# Reviewing a minibinder against a Verrucomicrobiae phosphohistidine phosphatase

This site posed a problem of mixed chemistry. On the phosphohistidine phosphatase from Verrucomicrobiae, loops and helix surfaces placed acidic and basic side chains close to a tryptophan and to small nonpolar residues. A 92-residue minibinder had to accommodate them all, while replacing the water it displaced from polar groups with suitable partners.

Target sequence: MKELFLIRHAKSDWNDPGIPDHDRPLNSRGERDAPRMAAALKEQGILPDAVVSSTATRAKETAKTVCDGLGFSPDTIELNKDLYLAAPSTILRVIQQFDESAGTAFAFGHNPGMHETVNQLIGGWNVSEFPTLAVARMELNIDYWGEADWECGLLTDLLIPRRL

Starting binder sequence: SKEKLIEEFIQNLITLIRSGRPKLAVRYLEALFDDSEDEEVKKKIEKIKELLSKGEKEKAIEEIRKLIYSQEKFIPEDKLEALIKQYEEMMQ

The structures and binding effects described here, however plausible, were computed and not measured. A script chose the mutations, all in the binder, and each variant was compared with the best design up to that point, the incumbent.

At the start, the binder's helix 2 lay against target P112 and E116, and the following loop met target R8, K11, S12, W14 and R24. Helix 4 also touched target W14, while helix 5 ran from target P20 and D21 toward L85 and A87.

## 1. D78→I

With D78→I in place, the binder was predicted to underperform the incumbent. Binder D78, in helix 5, had rested against target P20 and D21 and hydrogen-bonded to the backbone of D21 and H22. Isoleucine, whose side chain cannot make such bonds, leaned on target Y84 and L85 instead. Binder R27 also lost its salt bridge to target E116. The new nonpolar contact apparently did not repay the polar losses.

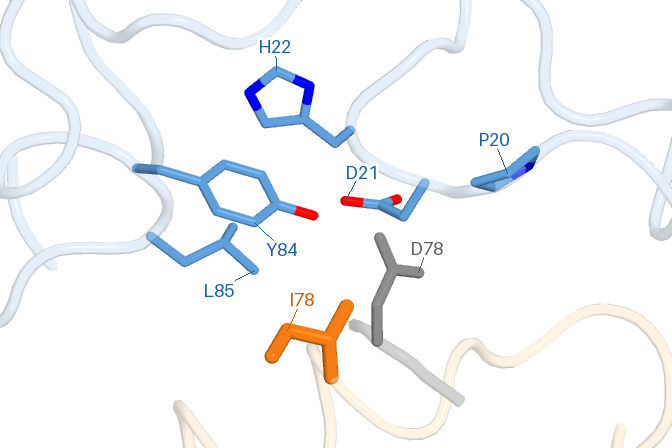
D78→I near target P20, D21, H22, Y84 and L85, with the old side chain gray, the new one orange and target residues blue. Only one of the repeated predictions is pictured each time, with dashes for its possible hydrogen bonds; some don't hold up in repeat predictions, and the text doesn't count them.

## 2. D35→V

According to the structural model, D35→V decreased binding. In the loop after helix 2, binder D35 had formed a hydrogen bond to target S12 and a salt bridge to R24, despite the nearby negative charge of target D21. Valine stayed against target S12 and W14 and gained a backbone-to-backbone bond with W14, but gave up the side chain's polar interactions. These were probably worth more than the relief from repulsion.

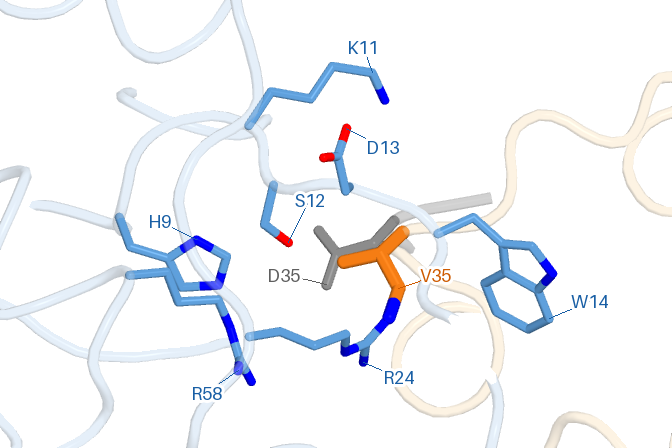
D35→V among target residues including S12, W14 and R24.

## 3. D78→A

If D78→A were introduced, binding was expected to weaken. Alanine lost the bonds to the target backbone at D21 and H22 and only grazed target Y84 and L85. Binder K79 also lost its salt bridge to target D21. Since a small side chain fell short just as isoleucine had, the missing carboxylate was a likelier cause than crowding.

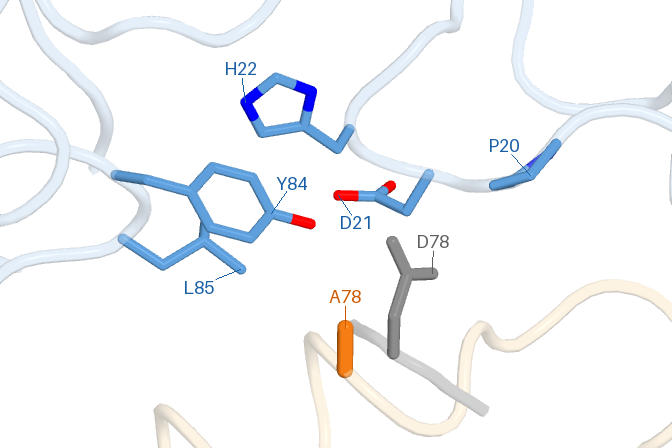
D78→A beside target P20, D21, H22, Y84 and L85.

## 4. R27→Q

Carrying R27→Q, the binder was predicted to roughly match the incumbent. At this helix 2 position, arginine's salt bridge to target E116 became a neutral hydrogen bond to the same residue. The positive charge seemed to add little, perhaps because water competes well for surface ion pairs. The mutation was not kept.

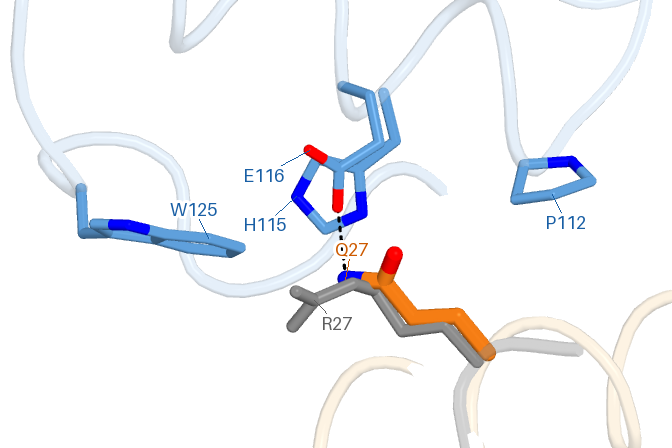
R27→Q beside target P112, H115, E116 and W125.

## 5. D78→H

In the structural model, D78→H sharply decreased binding. The variant could not be placed reliably on the target, so no new contacts could be read. A bulkier, largely neutral ring was plausibly a poor substitute for aspartate against the target backbone at D21 and H22.

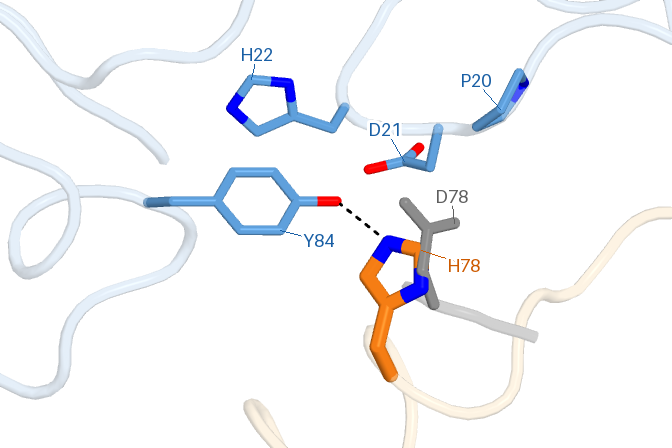
D78→H near target P20, D21, H22 and Y84.

## 6. D78→N

Introducing D78→N was expected to weaken binding severely. Asparagine is almost the same shape as aspartate, yet it left the target backbone at D21 and H22 and hydrogen-bonded to target Y84. The salt bridge from binder K79 to target D21 disappeared too. Together, the substitutions at 78 suggested that a charged hydrogen-bond acceptor held this end of helix 5 in place. The contacts did not explain why asparagine fared worse than alanine or isoleucine.

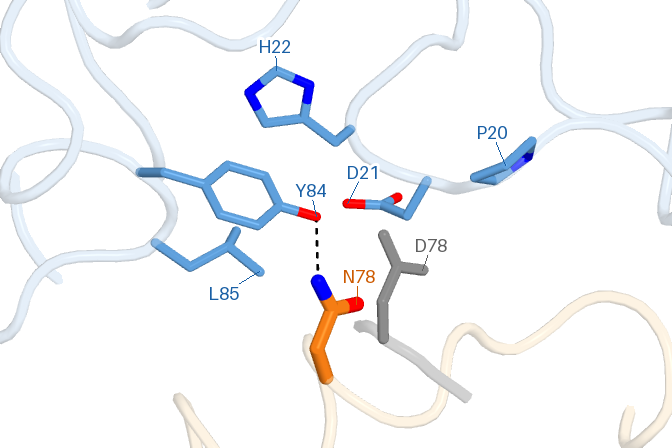
D78→N with target P20, D21, H22, Y84 and L85.

## 7. P76→R

With P76→R in place, the binder was predicted to outperform the incumbent. Binder P76, in the loop between helices 4 and 5, had simply rested on target D21. Arginine kept that contact, touched target R24 and hydrogen-bonded to the target backbone at W14, D16 and I19. Binder F74 also gained contact with target P17. Arginine's long, donor-rich side chain suits exposed backbone carbonyls, which probably outweighed the like charge of target R24. This variant became the incumbent.

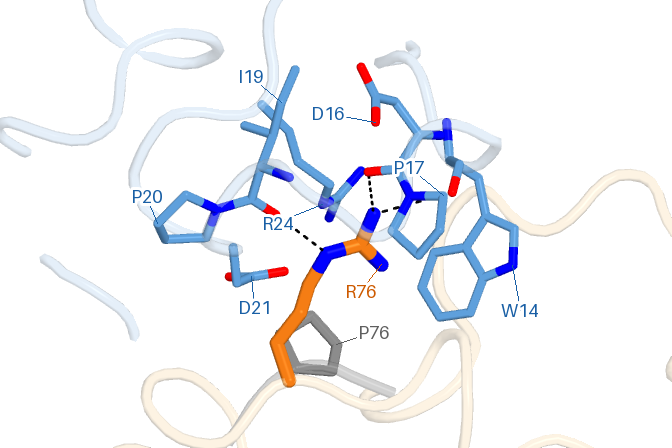
P76→R beside target W14, D16, P17, I19, D21 and R24.

## 8. E89→K

According to the model, E89→K left binding essentially unaffected. Binder E89, late in helix 5, had touched target A87 and hydrogen-bonded to T90. Lysine kept the former contact, lost the bond and brought its charge near target R93. Tolerance of a charge reversal suggested that this position contributed little, and glutamate stayed.

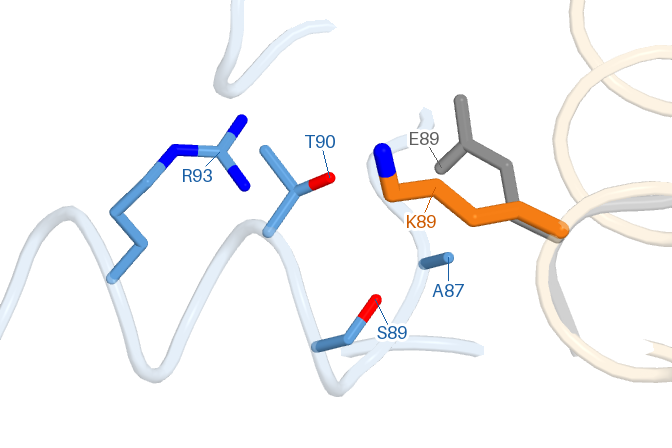
E89→K near target A87, S89, T90 and R93.

## 9. Q86→L

If Q86→L were introduced, binding was expected to stay about the same. Binder Q86, in helix 5, had hydrogen-bonded to the target backbone at L85 and A86 while lying against A86, A87 and P112. Leucine retained only the contacts with target A87 and P112. Nonpolar packing apparently made up for the bonds, but the mutation was not adopted.

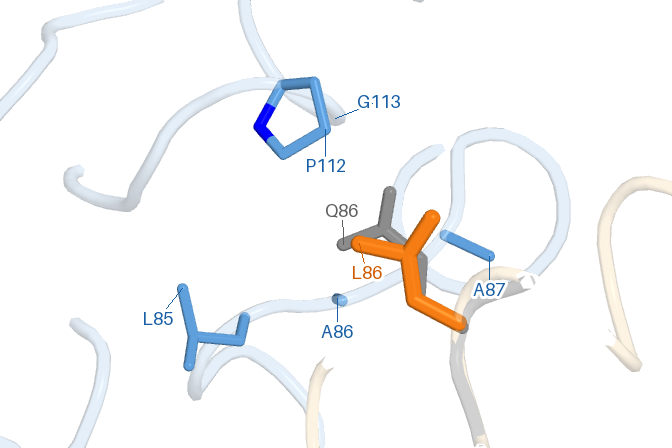
Q86→L with target L85, A86, A87 and P112.

## 10. D35→N/E37→Q/Q86→I

With D35→N/E37→Q/Q86→I, the binder was predicted to fall far below the incumbent. No dependable binding arrangement emerged. Previously, binder D35 had engaged target S12, W14 and R24, its loop neighbor E37 had touched target K11, and Q86 had bonded to the target backbone. Removing two negative charges from a loop facing basic residues was a plausible cause, but the three mutations could not be separated.

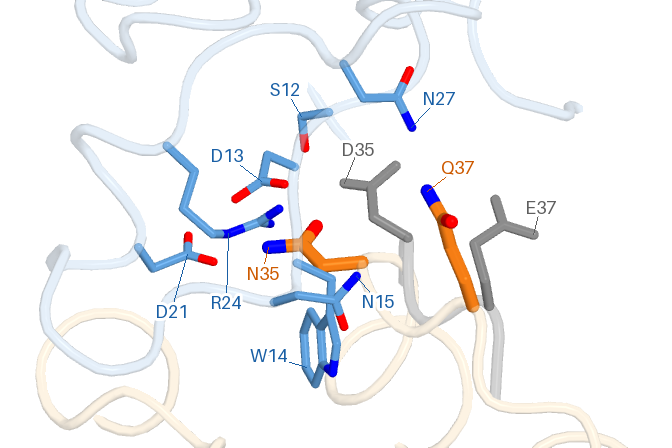
D35→N/E37→Q, with the variant laid onto the earlier design's pose, near target S12, W14, D21 and R24.

## 11. F33→R

The structural model indicated that F33→R greatly decreased binding. Binder F33, at the end of helix 2, had lain against target W14, whereas arginine found no stable partner and the binder shifted. Binder S36 and F74 lost target W14 as well, and D35 lost its salt bridge to target R24. Such widespread change suggested that the phenylalanine helped to position the surrounding structure.

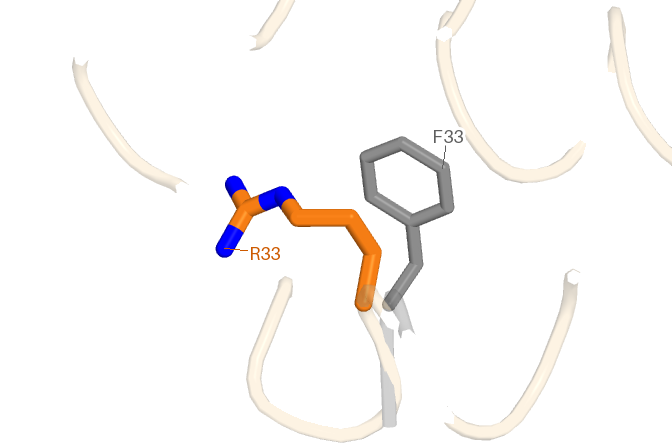
F33→R, with the old binder laid onto the new pose and no target residue near enough to be drawn.

## 12. F74→K

Introducing F74→K was expected to weaken binding. From helix 4, binder F74 had covered target W14, N15 and P17, but lysine reached only W14. A flexible, charged chain probably could not replace a flat ring against the tryptophan and proline of this target loop.

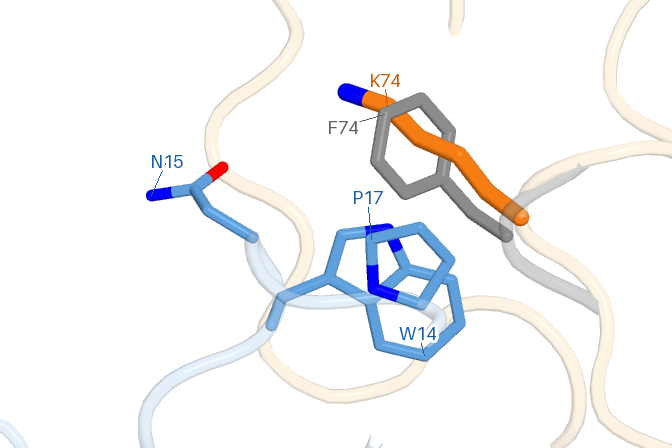
F74→K against target W14, N15 and P17.

## 13. R27→P/R76→P/K79→F

With R27→P/R76→P/K79→F in place, the binder was predicted to underperform the incumbent. Proline at 27 lost target E116 and W125, only brushed P112, and may have strained helix 2. Proline at 76 surrendered the bonds to the target backbone at W14, D16 and I19. In helix 5, phenylalanine at 79 exchanged a salt bridge to target D21 for packing against W14, D21 and L85. Undoing the arginine from trial 7 probably hurt, though no mutation's share was isolated.

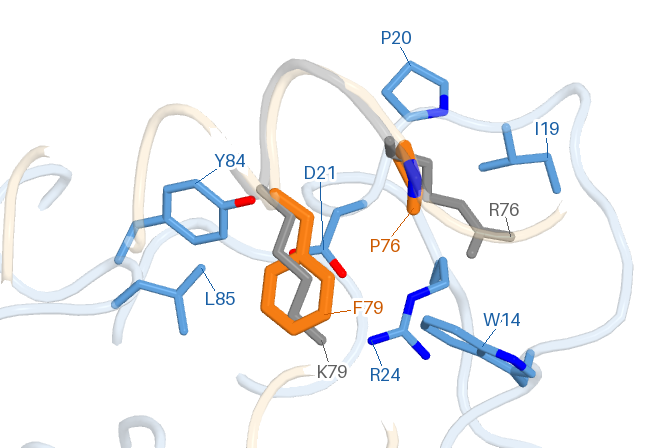
R76→P/K79→F among target W14, I19, P20, D21, R24 and L85.

## 14. E37→D/K79→Y/Q86→V

According to the structural model, E37→D/K79→Y/Q86→V increased binding. Binder residue 37 moved from touching target K11 to a salt bridge with R29. Tyrosine at 79 gave up the salt bridge to target D21, escaped the like charge of R24 and lay against W14, D21 and L85. Valine at 86 replaced backbone hydrogen bonds with nonpolar contact across target L85, A87 and P112.

Elsewhere, binder D34 gained a salt bridge and a backbone hydrogen bond to target K11, while D35 lost its bonds to target S12 and F33 left target W14. Better charge pairing and broader packing may both have helped, but the credit belonged to the set. All three mutations were carried forward.

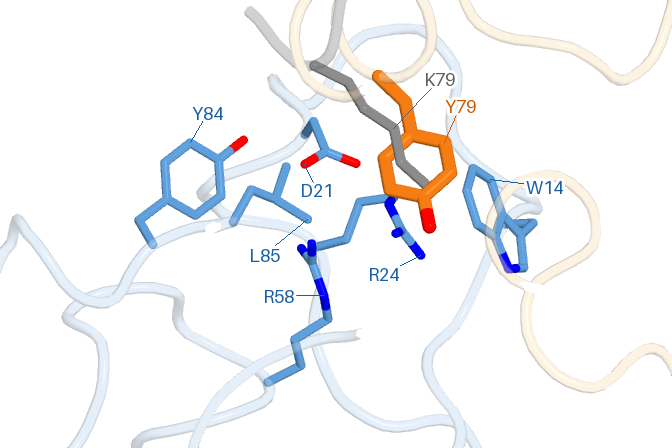
K79→Y near target W14, D21, R24 and L85.

## 15. A31→K/S36→R/Y79→K

If A31→K/S36→R/Y79→K were introduced, binding was expected to weaken drastically. The variant had no trustworthy placement on the target. In the incumbent, binder A31 in helix 2 had sat against target N111 and P112, loop residue S36 had skimmed target K11, and Y79 had covered target W14, D21 and L85. Added positive charge near the target's basic residues, crowding at 31 and loss of the ring could each have contributed.

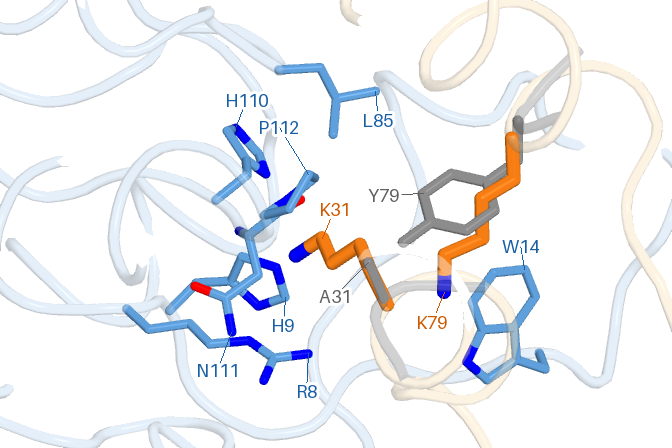
A31→K/Y79→K, with the variant laid onto the earlier design's pose, near target R8, W14, L85, N111 and P112.

## 16. R27→I

Bearing R27→I, the binder was predicted to outperform the incumbent. Binder R27 had touched target H115 and formed a salt bridge to E116. Isoleucine dropped the bridge and settled against both target P112 and H115. As glutamine had suggested, the charge seemed dispensable, and a branched nonpolar side chain probably fitted these rings better. The mutation was kept.

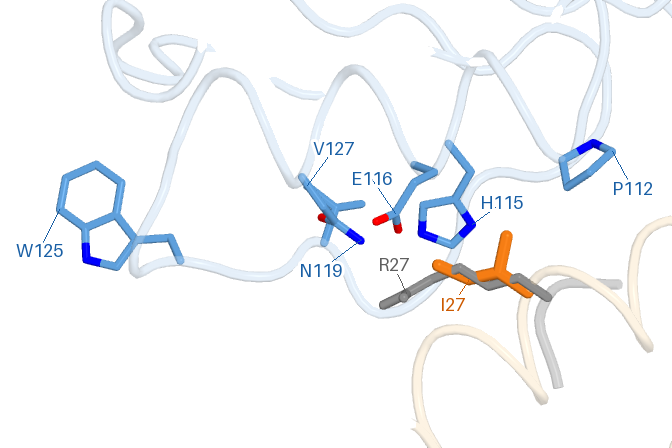
R27→I beside target P112, H115, E116 and W125.

## 17. D37→Y

In the structural model, D37→Y decreased binding. Binder D37 lost its salt bridge to target R29, and tyrosine made no lasting target contact. Nearby, binder D34 lost its bonds to target K11 and W14. New contacts from helix 2 to target W125 and P112 apparently could not offset the loosened acidic loop, so aspartate stayed.

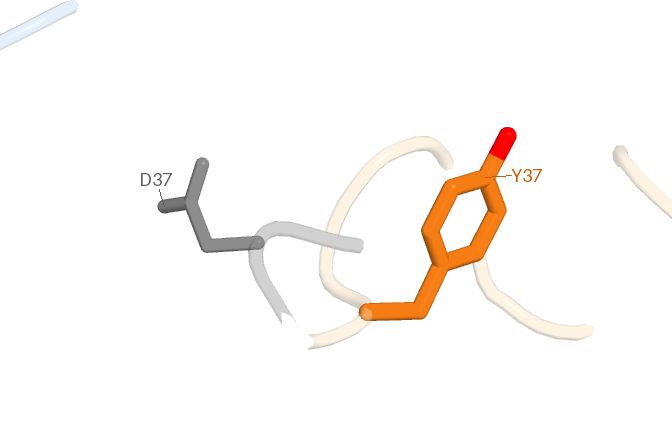
D37→Y, with the old binder laid onto the new pose and no target residue within drawing range.

## The resulting design

The best design came from trial 16 and carried R27→I/E37→D/P76→R/K79→Y/Q86→V. It was predicted to bind far better than the starting binder, and its interface was modelled with confidence.

Final binder sequence: SKEKLIEEFIQNLITLIRSGRPKLAVIYLEALFDDSDDEEVKKKIEKIKELLSKGEKEKAIEEIRKLIYSQEKFIREDYLEALIKVYEEMMQ

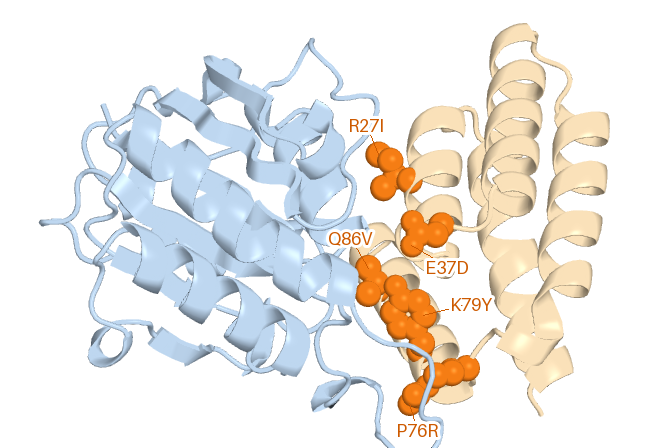
The whole final complex, with the target pale blue, the binder pale orange and side chains that differ from the start as orange spheres.

## What the target wanted

The predictions favored an acidic binder loop facing the target's basic residues. In the final model, binder D34 paired with target R8 and K11, and binder D35 and D37 with target R29. D35 had changed partners along the way and now also bonded to target T132.

Along the target loop from W14 to D21, the predictions favored hydrogen bonds to the backbone, with arginine at binder position 76 and aspartate at 78. No tested replacement for that aspartate held up. They also favored phenylalanine over basic residues at binder positions 33 and 74, although neither ring was among the final contacts. Tyrosine at 79 covered target W14 and L85, with its benefit seen only in combination.

Around target P112, the favored surface was compact and nonpolar: binder I27, A31 and V86, the last also adopted as part of a set. The changes to avoid, on these predictions, were removing the acids at binder positions 35, 37 or 78, replacing those phenylalanines with positive charges, and introducing basic residues at 31, 36 and 79 together.